# Shaping a minibinder for an endospore appendage protein

A phenylalanine closes the target's chain, its aromatic ring at one end of a site built from strands and a neighbouring loop. The target is an S-Ena type endospore appendage protein from Paenibacillus, and the binder is a 93-residue minibinder. Every structure and binding outcome here comes from computation, with nothing measured.

Target sequence: MANEKNCCGPTNVVTVADLCENKKVVKEFVRCVPIRQACDNTTRTVFQSLSTVNPDAIVIFTNTSDCTVTLSVRGTTTQGYTIVNGGSAVTSVTGLNQIAVTCTDGATPTPDMFCTGTLELDLTVGLRF

Starting binder: GKLMTKKEIKKEYKKLKKELEKKYPNVEFLNSDDFPSDKQLDKAFKNIGVEDEDEVDLNLLAELFEALSEGIDVNVYIYFAEKLANLIKKKKQ

The two are predicted to dock like this:
């Protein structure tokens, strides 16, 4: 017979009530966010937490433009990336709070230069009820 | 007994949605399609066997959010889960 464990079982611990009352939901979200903005050194927020519970994430940014991208990923720690034409950045972050994108002219600026790219997010959310 | 009904949860959801839309009217990553529709909410409640006058405790709320995820913005998802859970906890006093 398989060993089945009751969350209200053995007494050591933390607290038995917390273990039994704290139903946890873990969800994964995948988002692909297209980026298009002027290469004018303006920072745009492309992810913003609305709550005290923040997801963990794998963040992937690909720069498909001639502009230079500065990517700011703020969570438990803050990480910054400079991504030139054709480059990409891949990182993991715990407690993701904010992602911001700033675009500047590349090595050979033109009047119609636009920053384009793709932000991919693999998000894991843990909620306790 | 149970503290909030399905009907009250849906009413509170609509209030929270309006609050978010007012607070962030021009934010590109929050638009009406990122919020669960009435049909998505009704489908999620049906999947967990909850009818209009049934009370929803924290366990059923967790089941609701387990069933509710497709097409919803992650930040909206977390916000609603947190706010609704807090309301249920307050009423269990």
């Amino acid at each position: 017979m398989a060993n089945e464990k009751n969350c209200c079982g053995p007494t050591n611990v933390v607290t038995v009530a917390d273990l039994c009352e704290n139903k946890k939901v873990v969800k994964e979200f995948v988002r692909c966010v297209p980026i298009r903005q002027a290469c004018d050194n303006t920072t745009r927020t492309v992810f913003q937490s609305l709550s005290t519970v923040n997801p963990d994430a794998i963040v992937i940014f690909t720069n498909t433009s001639d502009c230079t991208v500065t990517l700011s990923v703020r969570g438990t720690t803050t990480q910054g990336y400079t991504i030139v034409n054709g480059g990409s950045a891949v990182t993991s972050v715990t407690g993701l709070n904010q992602i911001a994108v700033t675009c500047t002219d590349g090595a050979t600026p033109t009047p119609d230069m636009f920053c384009t790219g793709t932000l991919e997010l693999d998000l894991t959310v843990g909620l306790r009820f | 007994g149970k503290l909030m009904t399905k009907k009250e949860i849906k009413k509170e959801y609509k209030k929270l949605k309006k609050e978010l839309e007012k607070k962030y009217p021009n934010v590109e990553f929050l638009n009406s399609d990122d919020f669960p529709s009435d049909k998505q909410l009704d489908k999620a409640f049906k999947n967990i066997g909850v009818e209009d006058e049934d009370e929803v405790d924290l366990n059923l709320l967790a089941e609701l959010f387990e069933a509710l995820s497709e097409g919803i913005d992650v930040n909206v998802y977390i916000y609603f889960a947190e706010k609704l859970a807090n309301l249920i906890k307050k009423k269990k006093q």

The binder's helices 3 and 4 make most of the initial contacts. Each design modifies the parent sequence, meaning the best one so far, and is compared with it.

## Design 1

What follows from N59W/N75V? Binder Asn59, in helix 3, only grazes target Lys23. Binder Asn75, in helix 4, rests on target Phe47 and Leu50 and hydrogen-bonds to the backbone of Gln48.

Prediction: The design binds better and becomes the parent sequence. Trp59 lies against Lys23, while Val75 keeps the Phe47 and Leu50 contacts without the hydrogen bond. An indole suits lysine's long hydrocarbon stem, and valine suits nonpolar neighbours, so either replacement could be responsible.

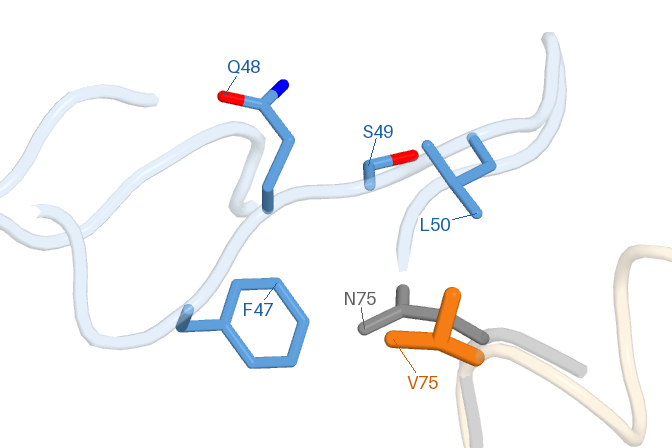
N75V beside target Phe47, Gln48 and Leu50, with the old side chain gray, the new one orange and target residues blue. In every panel, a dashed line is a polar contact in that particular model; the discussion ignores those that don't recur across predictions.

## Design 2

What does A62G do? The binder's Ala62, in helix 3, sets its methyl group against target Lys23 and Phe129.

Prediction: The modelled interaction gets stronger, and Gly62 is carried forward. Glycine makes only faint contact, but binder Trp59 now reaches target Asn22, and binder Glu66 forms a salt bridge with Lys23. Removing the methyl may let the helix settle more comfortably.

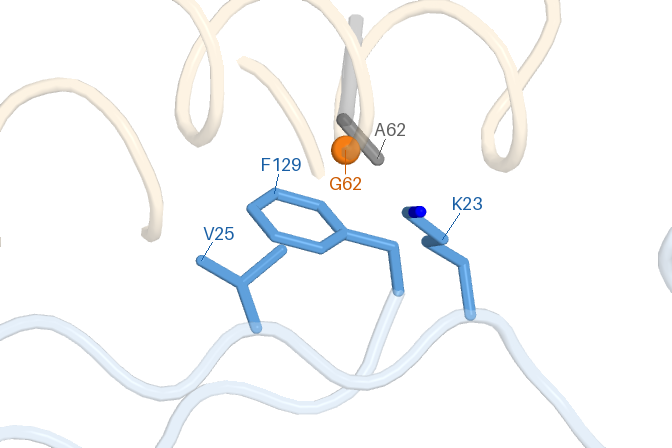
A62G near target Lys23, Val25 and Phe129.

## Design 3

How does E66Y fare? Besides pairing with target Lys23, Glu66 in binder helix 3 touches Val25 and makes a backbone hydrogen bond with Lys27.

Prediction: Affinity falls in the model, so Glu66 stays. Tyrosine keeps the Val25 contact and the hydrogen bond and adds packing on Lys27, but the salt bridge goes. Between these lysines, charge appears more useful than an aromatic surface.

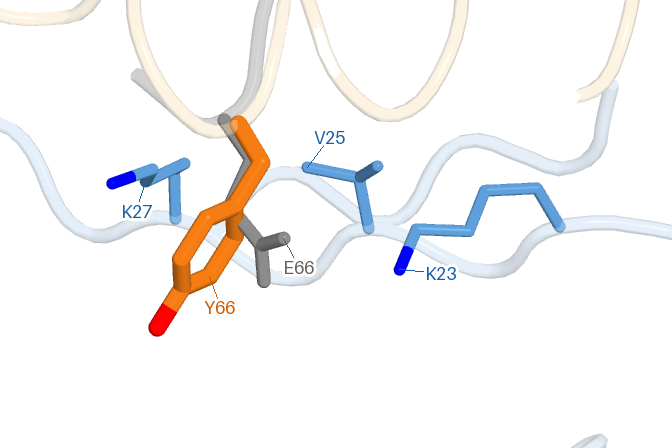
E66Y with target Lys23, Val25 and Lys27.

## Design 4

What happens with V74L/E82F, both in binder helix 4? Val74 nestles against target Phe29 and Leu123, while Glu82 lies on Ser51 and Thr52 and hydrogen-bonds to the latter.

Prediction: The design is expected to be a much weaker binder and is dropped. The model cannot place it reliably, so its contacts are unknown. Leucine might crowd a spot fitted to valine, or phenylalanine might suit the polar loop poorly.

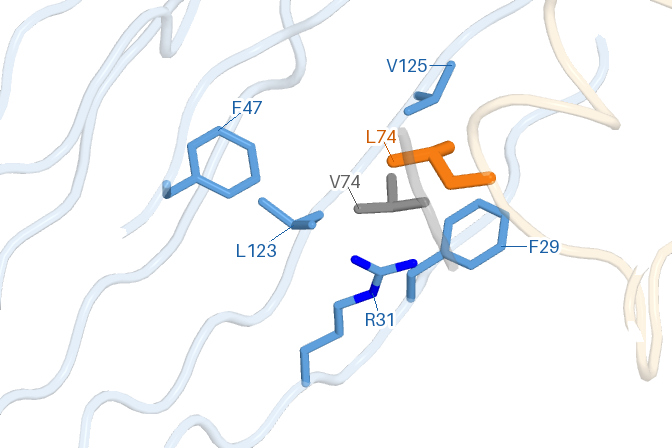
V74L among target Phe29, Phe47, Leu123 and Val125.

## Design 5

Does P36I change anything? Pro36 sits in a binder loop and has no lasting contact with the target.

Prediction: Modelled affinity is about the same, and the parent sequence stands. Isoleucine makes no steady contact either, which probably explains the indifference.

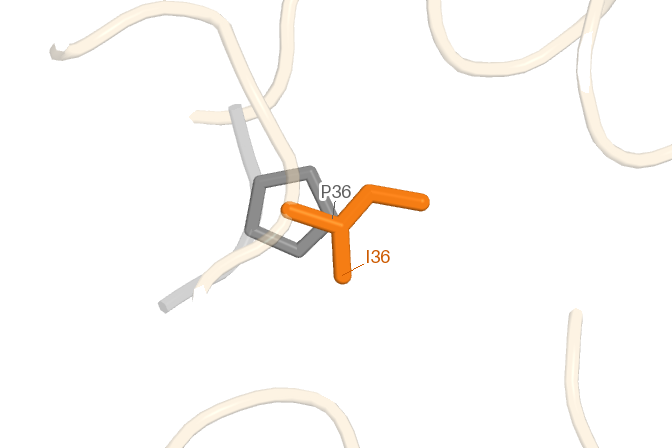
P36I, with no target residue near enough to be drawn.

## Design 6

What about E63V? In the parent sequence, Glu63 of binder helix 3 leans on target Lys23.

Prediction: This design comes out far behind in the prediction, with no dependable binding arrangement, and Glu63 is retained. The replacement removes a negative charge near lysine and puts a β-branched residue into a helix. Either could hurt, although the old contact alone hardly explains so large a loss.

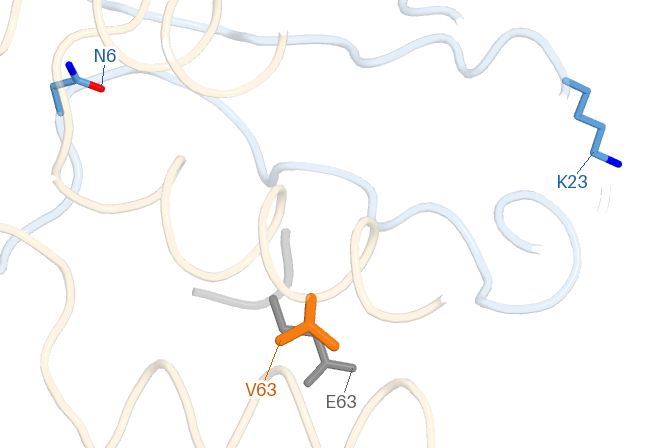
E63V near target Asn6 and Lys23.

## Design 7

Where does L61A/I78V/A81S lead? Binder Leu61 in helix 3 and Ala81 in helix 4 both touch target Phe129. Binder Ile78, also in helix 4, meets target Ser51, Val53, Pro55 and Val125.

Prediction: Computed affinity falls sharply, the complex becomes uncertain, and the replacements are discarded. Shortening the leucine and making the alanine polar could spoil the nonpolar seat for Phe129, but no replacement is tested separately here.

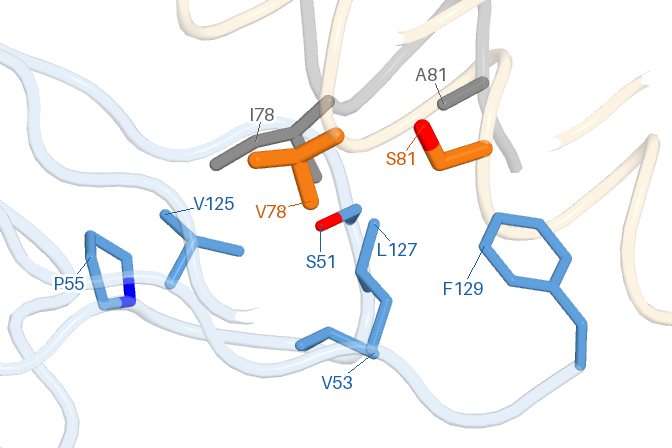
I78V/A81S facing target Val53, Val125, Leu127 and Phe129.

## Design 8

How does the model respond to E66D/Y77M/E82R? Binder Glu66 pairs with target Lys23, and Glu82 hydrogen-bonds to target Thr52. Tyr77, in binder helix 4, spreads across target Lys27, Phe29 and Leu127.

Prediction: The design is predicted to bind far worse, so the parent sequence remains. No trustworthy complex emerges. A shorter acid, a lost ring and a reversed charge arrive together, and their effects cannot be separated.

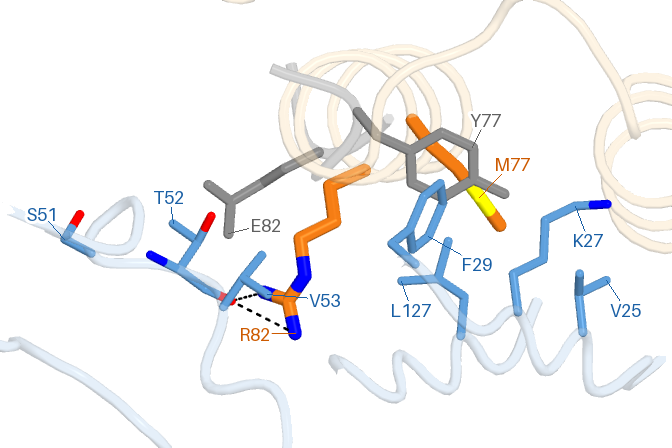
Y77M/E82R with target Lys27, Phe29, Ser51, Thr52 and Leu127.

## Design 9

What comes of Y24Q/Y77M? Binder Tyr24, in a loop, rests on target Leu50, and binder Tyr77 covers target Lys27, Phe29 and Leu127.

Prediction: The modelled interaction gets weaker, and both tyrosines stay. Gln24 scarcely reaches Leu50, whereas Met77 keeps the tyrosine's partners. Lost cover on Leu50 or a looser fit from flexible methionine could explain it. Since the binder still docks with Met77, that replacement alone is unlikely to explain design 8.

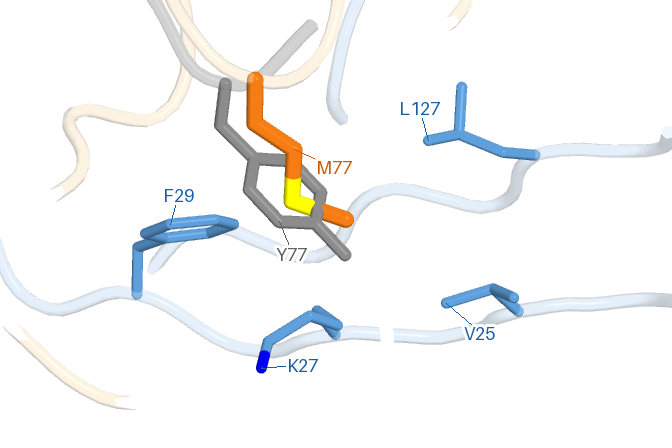
Y77M against target Lys27, Phe29 and Leu127.

## Design 10

What is the effect of I78H/Y79M/E82S, all in binder helix 4? Ile78 contacts a patch including target Val53 and Val125. Tyr79 lies on target Leu50 with a backbone hydrogen bond to Ser51, and Glu82 bonds to target Thr52.

Prediction: A much weaker binder is expected, and it is set aside. Its position on the target is unresolved. Polar histidine among valines is a plausible problem, though the other replacements also alter the face presented to the target's loop.

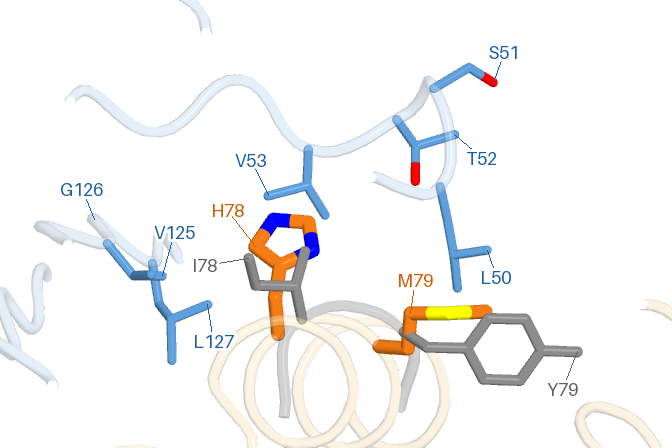
I78H/Y79M beside target Leu50, Ser51, Val53 and Val125.

## Design 11

What does I72L/D73I bring to the binder loop before helix 4? Ile72 brushes target Phe29, and Asp73 forms a salt bridge with target Arg31.

Prediction: Modelled affinity drops steeply, and neither replacement is kept. Leu72 still only brushes Phe29, Ile73 packs against Arg31, and binder Asp34 takes over the salt bridge. These contacts do not explain the size of the drop; the loop may accommodate the new shapes poorly.

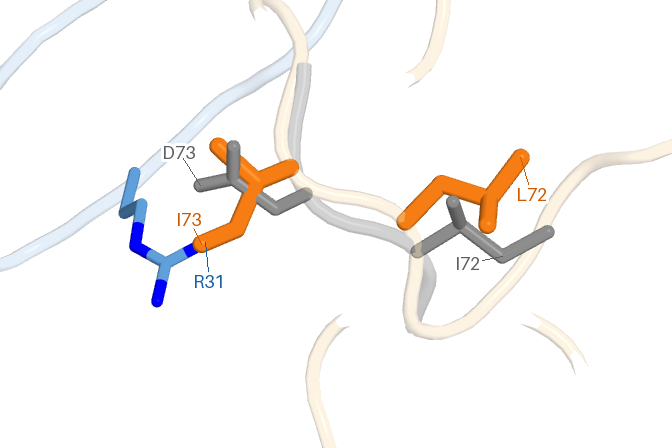
I72L/D73I near target Arg31.

## Design 12

How does F65L/E66N/D73I compare? In binder helix 3, Phe65 meets target Phe129 and Glu66 pairs with target Lys23. Binder Asp73 pairs with target Arg31.

Prediction: The design is predicted to bind much worse, without a convincing docked structure, and the parent sequence is unchanged. An aromatic partner for Phe129 disappears along with the acids facing Lys23 and Arg31. Any of these losses may contribute.

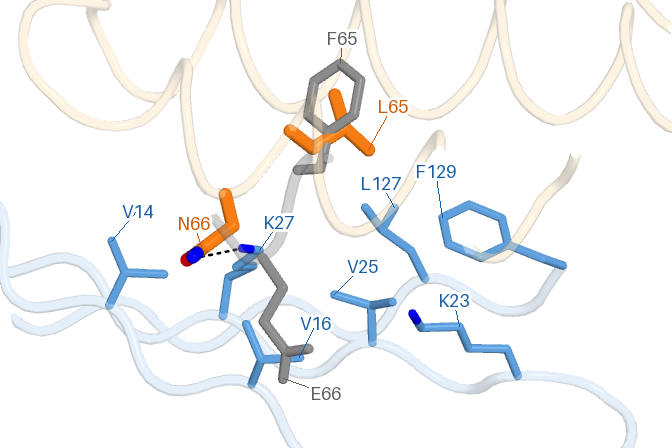
F65L/E66N with target Lys23, Val25, Lys27 and Phe129.

## Design 13

What happens with G62D? Gly62 in binder helix 3 sits just within reach of target Lys23, Val25 and Phe129.

Prediction: The design falls far behind in the prediction, and glycine stays. The model finds no reliable placement. Despite the nearby lysine, aspartate probably brings bulk and charge into a tight, partly nonpolar space, consistent with glycine also outdoing alanine here.

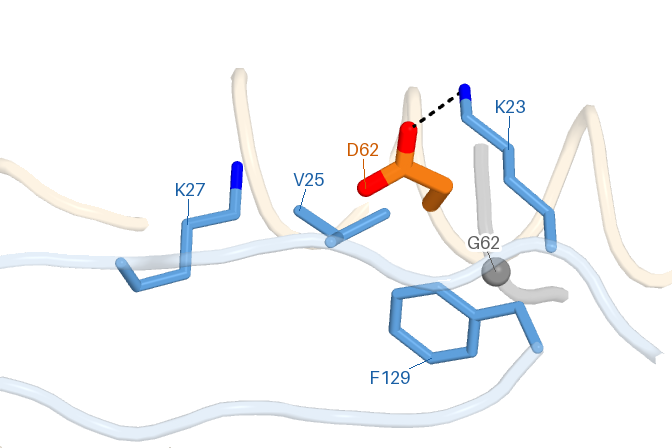
G62D close to target Lys23, Val25 and Phe129.

## Design 14

What follows from L30A/E63M/Y77W? Leu30, in a binder loop, lightly touches target Leu50. Binder Glu63 leans on target Lys23, and binder Tyr77 covers target Lys27, Phe29 and Leu127.

Prediction: The modelled interaction is far weaker and its geometry uncertain, so the design is dropped. As in design 6, Glu63 loses its charge, this time to a helix-friendly residue. That hints that the acid matters, but the bulky tryptophan or the trimmed leucine could also be responsible.

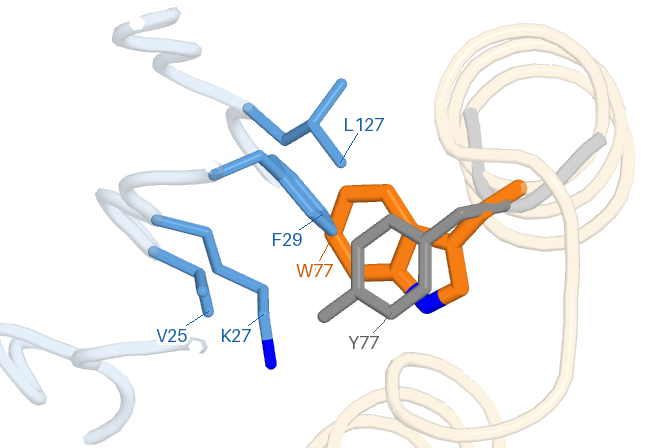
Y77W facing target Lys27, Phe29 and Leu127.

## Design 15

How does F29M/E82K fare? The binder's own Phe29, in a loop, lies along target Val46, Phe47 and Gln48. Binder Glu82 touches target Ser51 and hydrogen-bonds to Thr52.

Prediction: Computed affinity is roughly unchanged, and the parent sequence is kept. Met29 retains Val46 and Phe47, while Lys82 shifts to target Val53. Binder Tyr24 gains a hydrogen bond to the target's Gln48 backbone, and binder Ile78 and Tyr79 lose their Ser51 contacts. Gains and losses seem to balance, so Glu82's hydrogen bonds look dispensable and may not explain designs 4, 8 and 10.

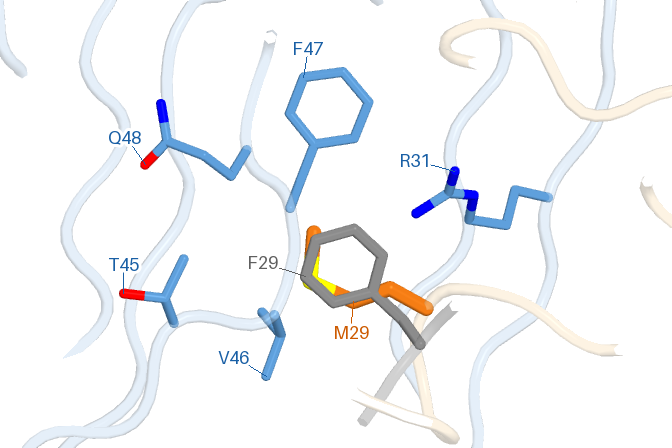
F29M alongside target Val46, Phe47 and Gln48.

## Design 16

What results from P36I/D73H/I78V? Binder Pro36 makes no steady target contact, Asp73 pairs with target Arg31, and Ile78 meets target Ser51, Val53, Pro55 and Val125.

Prediction: The design is expected to be a stronger binder, and all three replacements are carried forward. His73 packs on target Arg31 and Phe47, and binder Asp34 supplies the salt bridge. Val78 gives up Pro55, while binder Val74 gains both Pro55 and Phe47.

P36I alone changed little, which points toward the other two without separating them. Design 11 also hands the salt bridge to Asp34, so histidine's reach to Phe47 is a more plausible advantage than that exchange. Val78's success here also shifts suspicion in design 7 toward L61A and A81S.

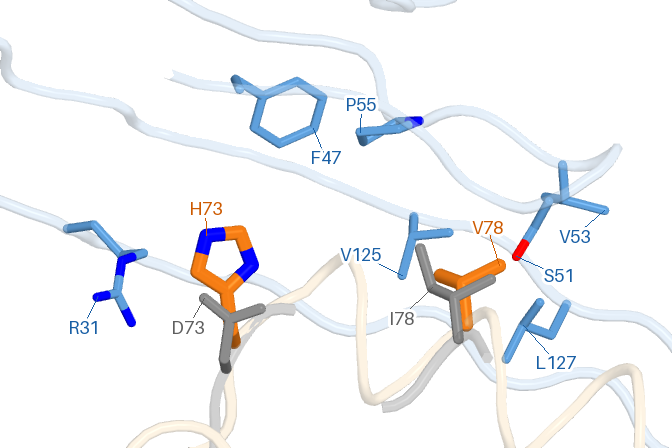
D73H/I78V with target Arg31, Phe47, Ser51, Val53 and Val125.

## The resulting binder

Design 16 is the best overall. It carries P36I/N59W/A62G/D73H/N75V/I78V and is predicted to bind far better than the starting binder, with a confidently modelled interface.

Final binder: GKLMTKKEIKKEYKKLKKELEKKYPNVEFLNSDDFISDKQLDKAFKNIGVEDEDEVDLWLLGELFEALSEGIHVVVYVYFAEKLANLIKKKKQ

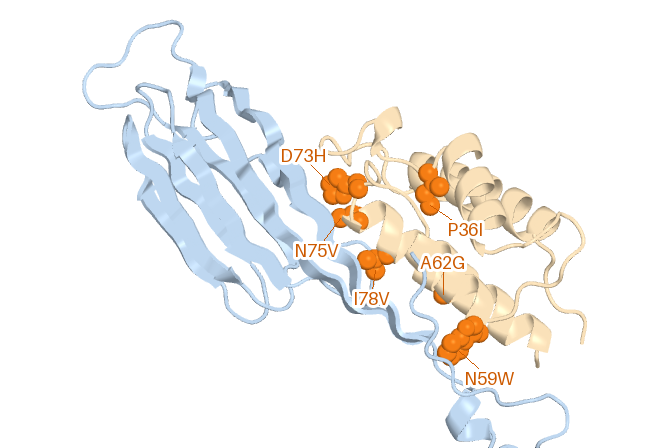
The final complex, with the target pale blue, the binder pale orange and side chains that differ from the start as orange spheres.

## What does this target want?

The predictions favor a nonpolar seat for target Phe129, formed by binder Leu58, Leu61, Phe65 and Ala81. Along helix 4, they favor valines at 74, 75 and 78 and tyrosine at 77, covering target Phe29, Phe47, Leu50, Val53, Val125 and Leu127. Support for these choices comes from contacts and combined replacements.

Single replacements give the clearest evidence around target Lys23, where the model prefers glycine at binder position 62 and glutamates at 63 and 66. Trp59 beside that lysine and His73 against target Arg31 and Phe47 each belong to a combination with higher predicted affinity. Binder Asp34 and Glu28 supply acids for target Arg31 and Arg44.

Position 36 appears tolerant, and positions 29 and 82 accept methionine and lysine together. The predictions argue against crowding position 62 or neutralizing the acids near Lys23 and, less directly, against thinning the cover on Phe129 or pairing Leu72 with Ile73.